# Shaping a nanobody against Hfq

The starting design is a 123-residue nanobody with no reliably predicted position on its target, the RNA-binding protein Hfq from Verminephrobacter eiseniae. All structures and binding effects described here come from computation, not from laboratory measurement.

Target sequence: MSNKGQLLQEPFLNTLRREHVPVSIYLVNGIKLQGQIESFDQYVVLLRNTVTQMVFKHAISTIVPGRAVHFSTAEPADANSNNG

Starting nanobody: QVQLVESGGALVQPGGSLRLSCAASGFTFSNAYLRWYRQAPGKEREWVAGINPSGRVPSYEDSVKGRFTISRDDARNTVYLQMNSLKPEDTAVYYCAAADVRRPDPGTATLYWGQGTQVTVSS

Here is the predicted structure of the unmutated complex.
């Protein structure tokens, strides 16, 4: 599993949402989106700027925070094995 | 033009049940990703439940699992939220949201919101 799996984990997304961190979301088709994460579920991320867009997690290549973030439950690990 | 109209919000006692409905028009409902959100006074809007077009697989925020059920009726262009075992913490304005997904796979979709319906759980 690549960095995509780590970047889409709930602790990472929750930190970005709670702290209103500006993000860039790069899609697998090369499109770049910018805004703040309003909410998410297991399938989608809602990205807010002048409008709100539903961004499908399977279409996301990477999410880049606009500033440094810290999250306490990060599993930066490669070896994501168990989802409980 | 796109319209989402929620109904069914009411005042109920703790432990009670409500069924919310959201009637949709102005887009291809069968292709839509459907979600319920809620916003309590002084809080940010939060996701409650969702249901996808292709799999009809529902998903829920942890605090409502086992109590709430989302469903869709594509023939009537309507999404429902059955809410059981209601708690004071469920008090909020509930919003229906829909994302109209172009075929074959646009990667993103415009999100539309309803006006909301008030649910109050109080004794």
């Amino acid at each position: 599993m690549s960095n995509k799996g780590q970047l889409l984990q709930e602790p990472f997304l929750n930190t970005l949402r709670r702290e209103h961190v500006p993000v860039s979301i790069y899609l697998v088709n090369g499109i770049k989106l910018q805004g703040q994460i309003e909410s998410f579920d297991q399938y989608v991320v809602l990205l807010r700027n002048t409008v709100t867009q539903m961004v499908f997690k399977h279409a996301i290549s990477t999410i880049v925070p606009g500033r440094a973030v810290h999250f306490s439950t990060a599993e930066p690990a490669d070896a994501n094995s168990n989802n409980g | 033009q796109v319209q989402l109209v929620e109904s069914g919000g009411a005042l109920v006692q703790p432990g009670g049940s409500l069924r919310l409905s959201c009637a949709a028009s102005g887009f291809t409902f069968s292709n839509a990703y459907l979600r319920w959100y809620r916003q309590a006074p002084g809080k940010e809007r939060e996701w409650v439940a969702g249901i996808n077009p292709s799999g009809r697989v529902p998903s829920y925020e942890d605090s409502v699992k086992g109590r709430f059920t989302i469903s869709r009726d594509d023939a009537r262009n309507t999404v429902y939220l059955q809410m059981n075992s209601l708690k004071p913490e469920d008090t909020a304005v509930y919003y229906c949201a829909a994302a109209d997904v172009r075929r074959p796979d646009p990667g993103t979709a415009t999100l539309y919101w309803g006006q909301g319906t008030q649910v109050t759980v109080s004794s």

Numbering runs sequentially along each chain, without an antibody scheme. Target residues are marked "Hfq", and all others belong to the nanobody. Each mutant is built on and compared with the template, the best design so far.

## CDR3 and its CDR1 neighbors

For P104->E/P106->G, the predicted result is a gain in binding over the starting design. With these CDR3 prolines replaced, the nanobody takes a defined position: E104 rests against Hfq F56 and hydrogen-bonds to Hfq H58, while the G106 backbone bonds to Hfq N29. Proline restricts the backbone, so its removal may let the loop fit the target, though neither mutation is tested alone. Both enter the template.

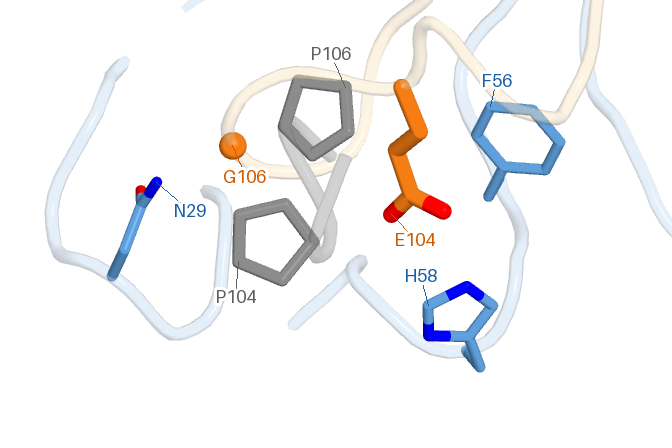
P104->E/P106->G is shown near Hfq N29, F56 and H58, with old side chains gray, new ones orange and target residues blue. Throughout, dashed lines are the polar contacts of just the one model drawn; a bond that most other predictions lack is treated as absent in the text.

In mutant Y33->D/L111->S, predicted binding is greatly diminished. In the template, Y33 of CDR1 covers Hfq V44 and M54, and L111 of CDR3 lies against Hfq T52. The mutant has no dependable placement. Small polar side chains probably cover these strand residues poorly, but the two effects cannot be separated here.

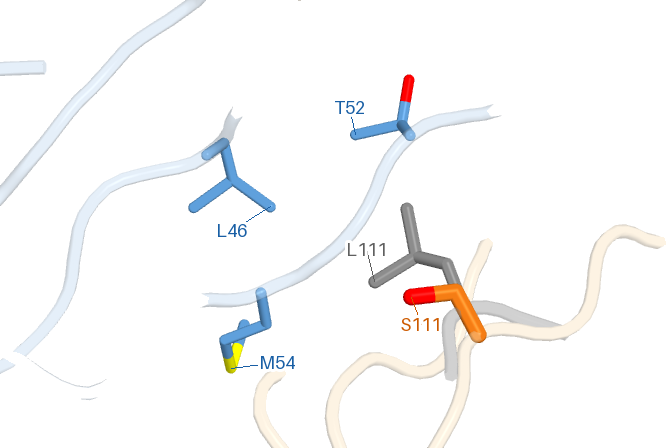
L111->S is overlaid on the template's pose beside Hfq L46, T52 and M54.

V101->T/G107->A is predicted to be affinity-reducing. V101 touches Hfq F56, whereas the similarly sized but more polar T101 finds no lasting partner. A107 keeps glycine's main-chain hydrogen bond with Hfq F56. The nanobody shifts, however, losing the packing of E104 on that ring and the bond from G106 to Hfq N29. From this mutant alone, either mutation could be responsible.

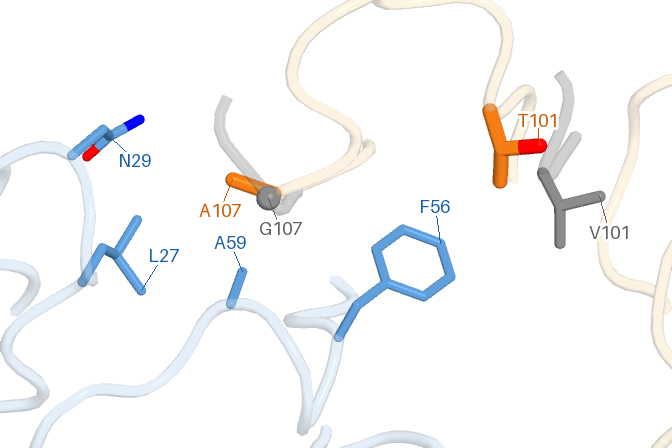
V101->T/G107->A is shown with Hfq L27, N29, F56 and A59.

If V101->K/A109->H is made, the nanobody is expected to bind worse. Both original side chains touch Hfq F56, and the A109 backbone pairs with that of Hfq M54. No clear binding arrangement survives. A charged lysine and a polar histidine may be poor neighbors for the nonpolar ring.

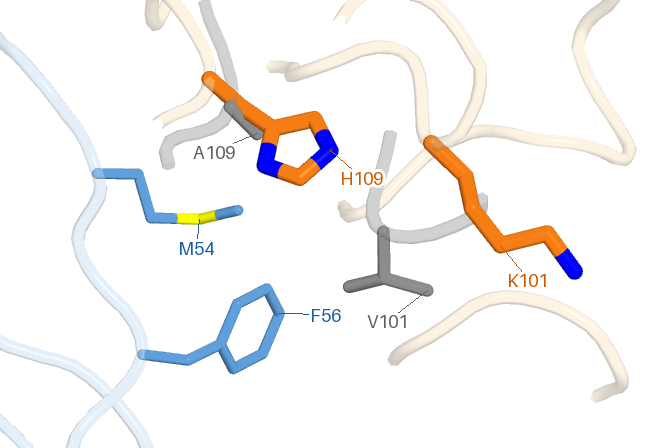
V101->K/A109->H is shown with Hfq M54 and F56.

For L111->N, the computed result is a large loss of binding. Leucine sits against Hfq T52, but with asparagine the nanobody cannot be placed reliably. Because the two side chains are similar in size, the loss suggests that this position needs nonpolar surface.

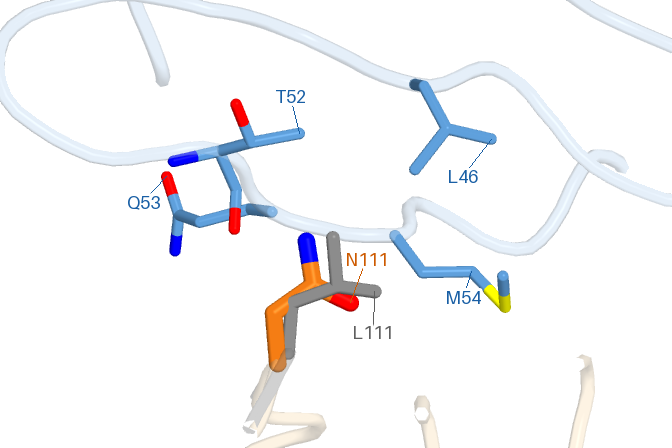
L111->N is overlaid on the template's pose near Hfq L46, T52, Q53 and M54.

In mutant T108->I, predicted binding is roughly preserved. Threonine touches Hfq V55, while isoleucine instead reaches Hfq L27, L33 and Q53. Meanwhile, G106 loses its bond to Hfq N29. The new hydrophobic packing may only offset what is given up, and the template keeps T108.

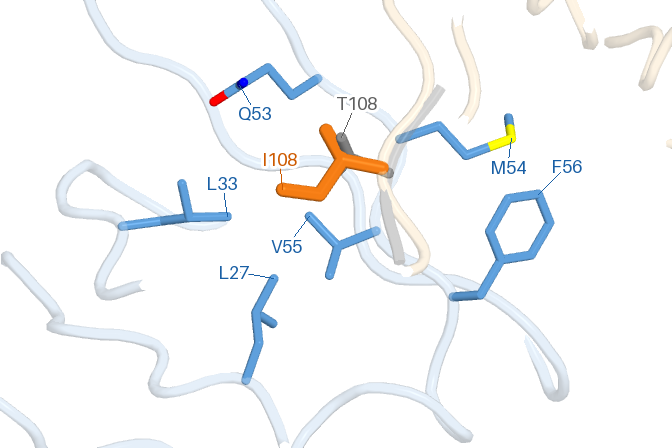
T108->I is shown among Hfq L27, L33, Q53 and V55.

G107->A is predicted to be affinity-neutral. The main-chain bond with Hfq F56 holds, although the nanobody shifts and loses the same E104 and G106 contacts as in V101->T/G107->A. Since alanine alone costs little, that earlier loss points to V101->T, perhaps because it sets a hydroxyl beside a hydrophobic ring. The template keeps G107.

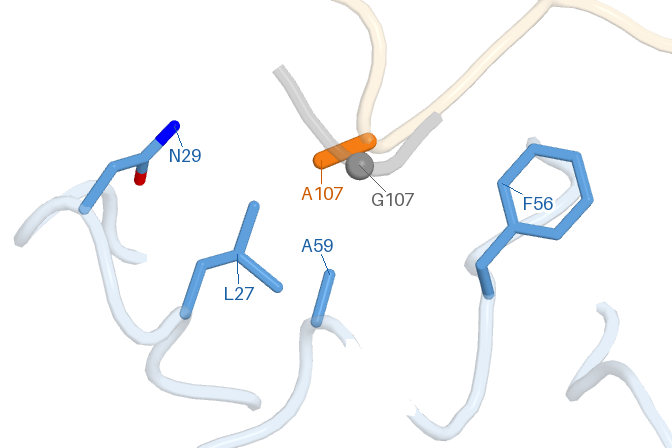
G107->A is shown with Hfq L27, N29, F56 and A59.

## The surface around Hfq M54 and F56

If E104->V is made, the nanobody is expected to bind worse. Glutamate lies against Hfq F56 and hydrogen-bonds to Hfq H58, whereas the valine mutant has no settled position. A short, branched side chain without polar atoms probably cannot fill both roles.

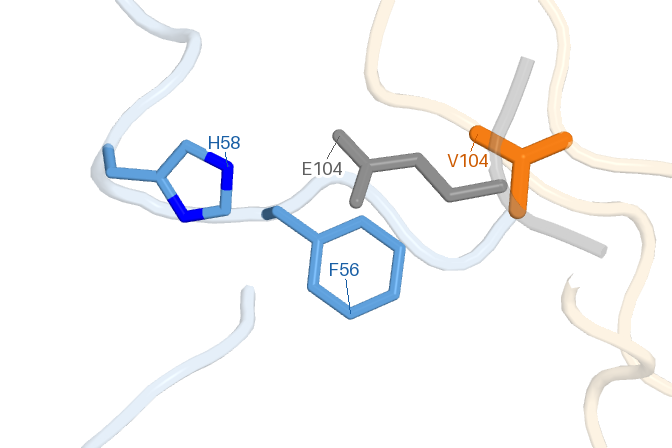
E104->V is shown with Hfq F56 and H58.

For A109->Q, the predicted result is a large loss of binding. Alanine pairs its backbone with Hfq M54 and sets its methyl group against Hfq F56. With glutamine, no convincing complex emerges. Glutamine has the same backbone groups, so its long, polar side chain is the likely problem.

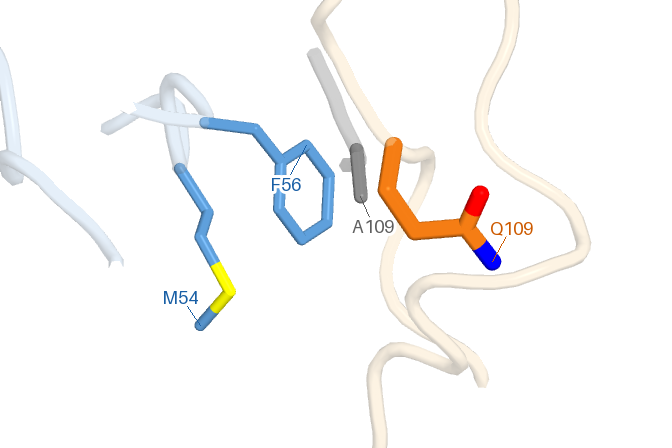
A109->Q is shown with Hfq M54 and F56.

In mutant Y33->F, modelled binding is diminished. Phenylalanine retains the ring that covers Hfq V44 and M54, yet the nanobody's placement becomes uncertain. The missing hydroxyl appears to matter, but the contacts do not explain why.

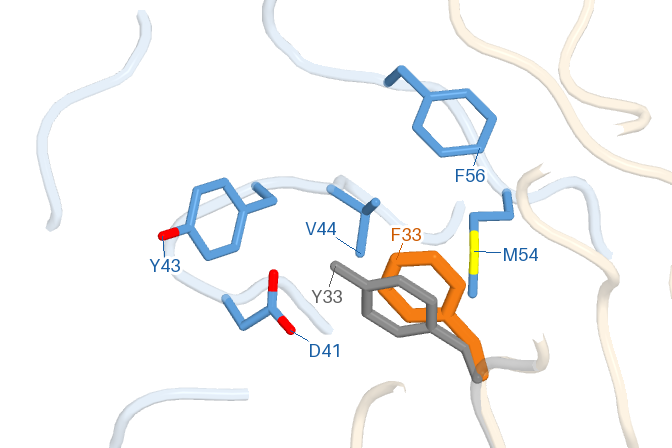
Y33->F is overlaid on the template's pose near Hfq D41, Y43, V44, M54 and F56.

R35->W/A99->I is predicted to be affinity-reducing. R35 of CDR1 leans on Hfq L46, and A99 of CDR3 on Hfq M54. The mutant lacks a well-defined pose. Both partners are hydrophobic, but the bulkier replacements may crowd them, and losing the arginine's charge could also contribute.

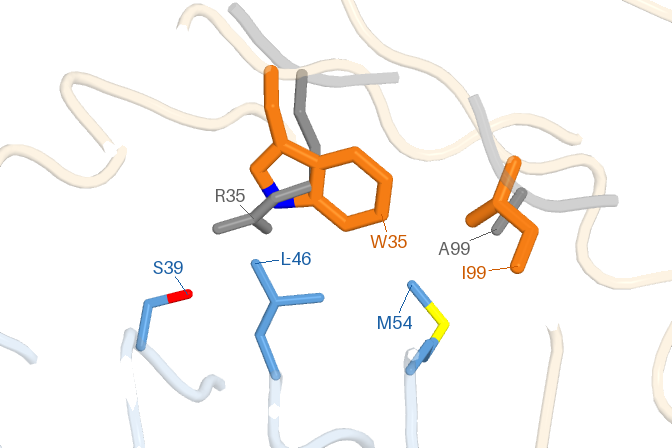
R35->W/A99->I is shown with Hfq S39, L46 and M54.

## CDR3 beside Hfq N29 and the adjoining strands

If G106->E/T108->V is made, the nanobody is expected to bind better. V108 keeps threonine's contact with Hfq V55 and adds Hfq L27, L33 and Q53. Valine swaps a hydroxyl for a methyl while keeping the same shape, which plausibly suits this largely hydrophobic patch. E106 only grazes Hfq N29, where glycine makes a backbone bond, and E104 stops packing against Hfq F56. Both mutations enter the template.

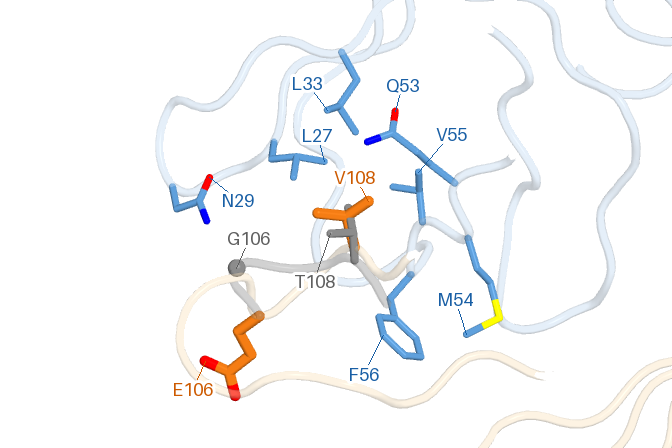
G106->E/T108->V is shown with Hfq L27, N29, L33, Q53 and V55.

For A99->I/E106->V, the computed result is a large loss of binding. A99 sits against Hfq M54 and E106 hardly reaches Hfq N29, while the mutant finds no reliable position. A99->I has now appeared in two losing mutants, which hints at limited room there, but it is never tested alone.

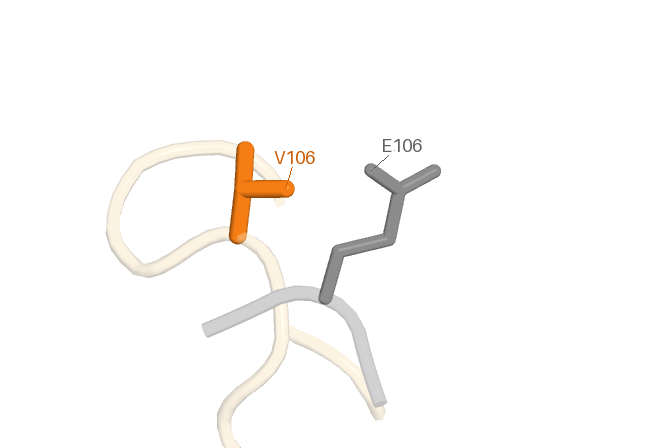
E106->V is overlaid on the template's pose, with no Hfq residue close enough to draw.

In mutant E106->G, predicted binding is enhanced. Glutamate's glancing contact with Hfq N29 gives way to light contacts with Hfq L27, N29 and A59, and elsewhere the nanobody's S59 meets Hfq Y43. Glycine may help more through backbone freedom than through contact. This new template differs from the P104->E/P106->G design only by T108->V, so valine earns the credit for the gain between them.

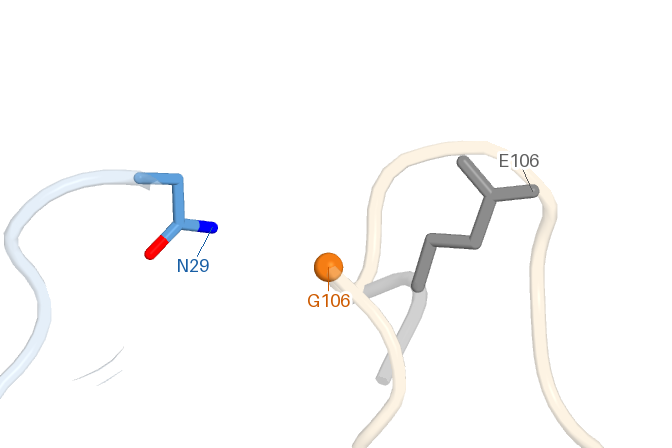
E106->G is shown beside Hfq N29.

Y33->S/V108->Y is predicted to be strongly affinity-reducing. In this template, Y33 covers Hfq M54 and F56, while V108 nestles among Hfq L27, L33, Q53 and V55. The mutant cannot be placed with confidence. Serine may leave a gap, tyrosine may overfill the valine's site, or both.

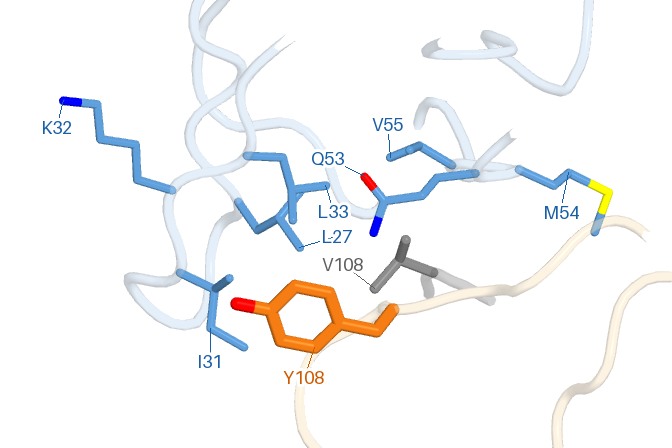
V108->Y is overlaid on the template's pose among Hfq L27, L33, Q53 and V55.

If G107->I/L111->I is made, the nanobody is expected to bind far worse. I107 gains packing against Hfq L27, N29 and A59 but loses the main-chain bond with Hfq F56. I111 keeps its backbone bond with Hfq T52 and its packing on Hfq L46 and T52, but no longer reaches Hfq M54. Either loss could matter, and the added contacts apparently do not compensate.

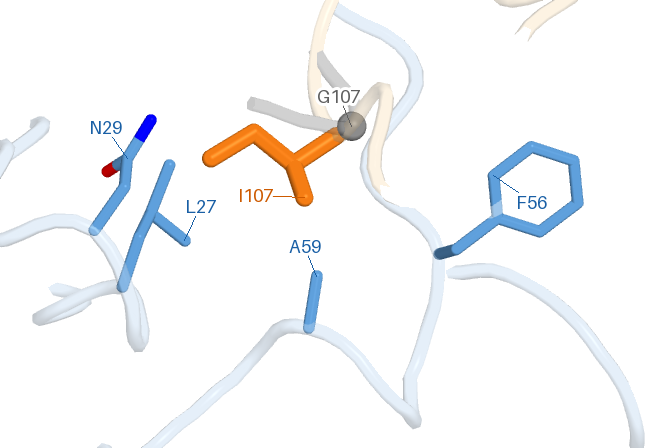
G107->I is shown with Hfq L27, N29, F56 and A59.

For A109->I, the predicted result is a gain in binding. Isoleucine keeps the backbone pairing with Hfq M54 and reaches Hfq F56, which alanine no longer does in this template. Given the earlier loss with glutamine, added bulk seems to help here when it is hydrophobic. Elsewhere, framework R45 gains a backbone hydrogen bond to Hfq S39, while E44 loses a salt bridge to Hfq R17, and packing lapses between R35 and Hfq V44 and between S59 and Hfq Y43. The mutation is kept.

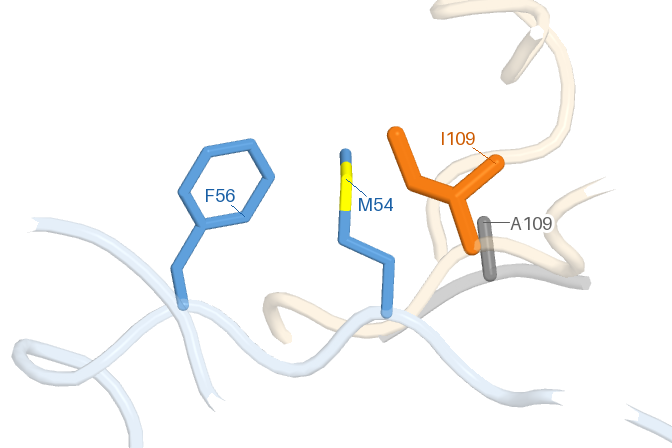
A109->I is shown with Hfq M54 and F56.

## The whole interface

The best design carries P104->E/P106->G/T108->V/A109->I. It has a confidently modelled interface and is predicted to bind far better than the start.

Final nanobody: QVQLVESGGALVQPGGSLRLSCAASGFTFSNAYLRWYRQAPGKEREWVAGINPSGRVPSYEDSVKGRFTISRDDARNTVYLQMNSLKPEDTAVYYCAAADVRREDGGVITLYWGQGTQVTVSS

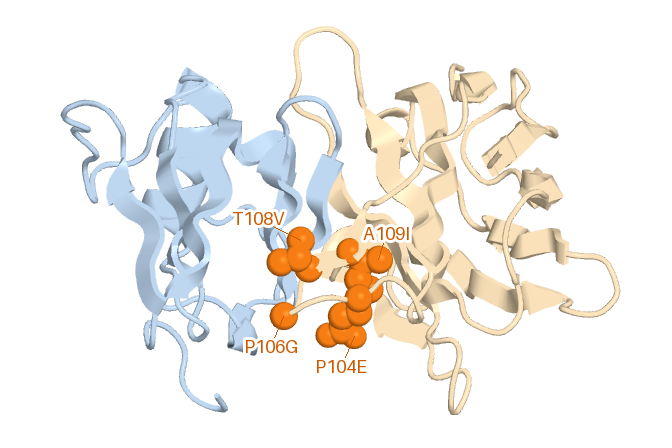
The final complex is shown with Hfq pale blue, the nanobody pale orange and the side chains that differ from the start as orange spheres.

The predictions favor a CDR3 that runs along an Hfq strand, with G107, I109 and L111 bonded backbone to backbone with Hfq F56, M54 and T52, respectively. Medium-sized hydrophobic side chains suit this stretch: valine at 108 against Hfq L27, L33 and V55, isoleucine at 109 against Hfq F56, and leucine at 111 against Hfq L46, T52 and M54.

Around this core, Y33, R35 and A99 gather on Hfq M54, and R35 forms a salt bridge with Hfq D41. Framework residues, untested by mutation, add support, including Y37 and W113 on Hfq L46, W47 on Hfq D41, and E44 and R45 at Hfq R17. The predictions also favor glycine at 106, valine at 101 and glutamate at 104, although none is a main contact in the final model.

They disfavor polar replacements at 101, 109 and 111, and even the removal of the hydroxyl from Y33. With less certainty, because the evidence comes from paired mutations, they also argue against bulky side chains at 99 and 107 and aromatic rings at 35 and 108.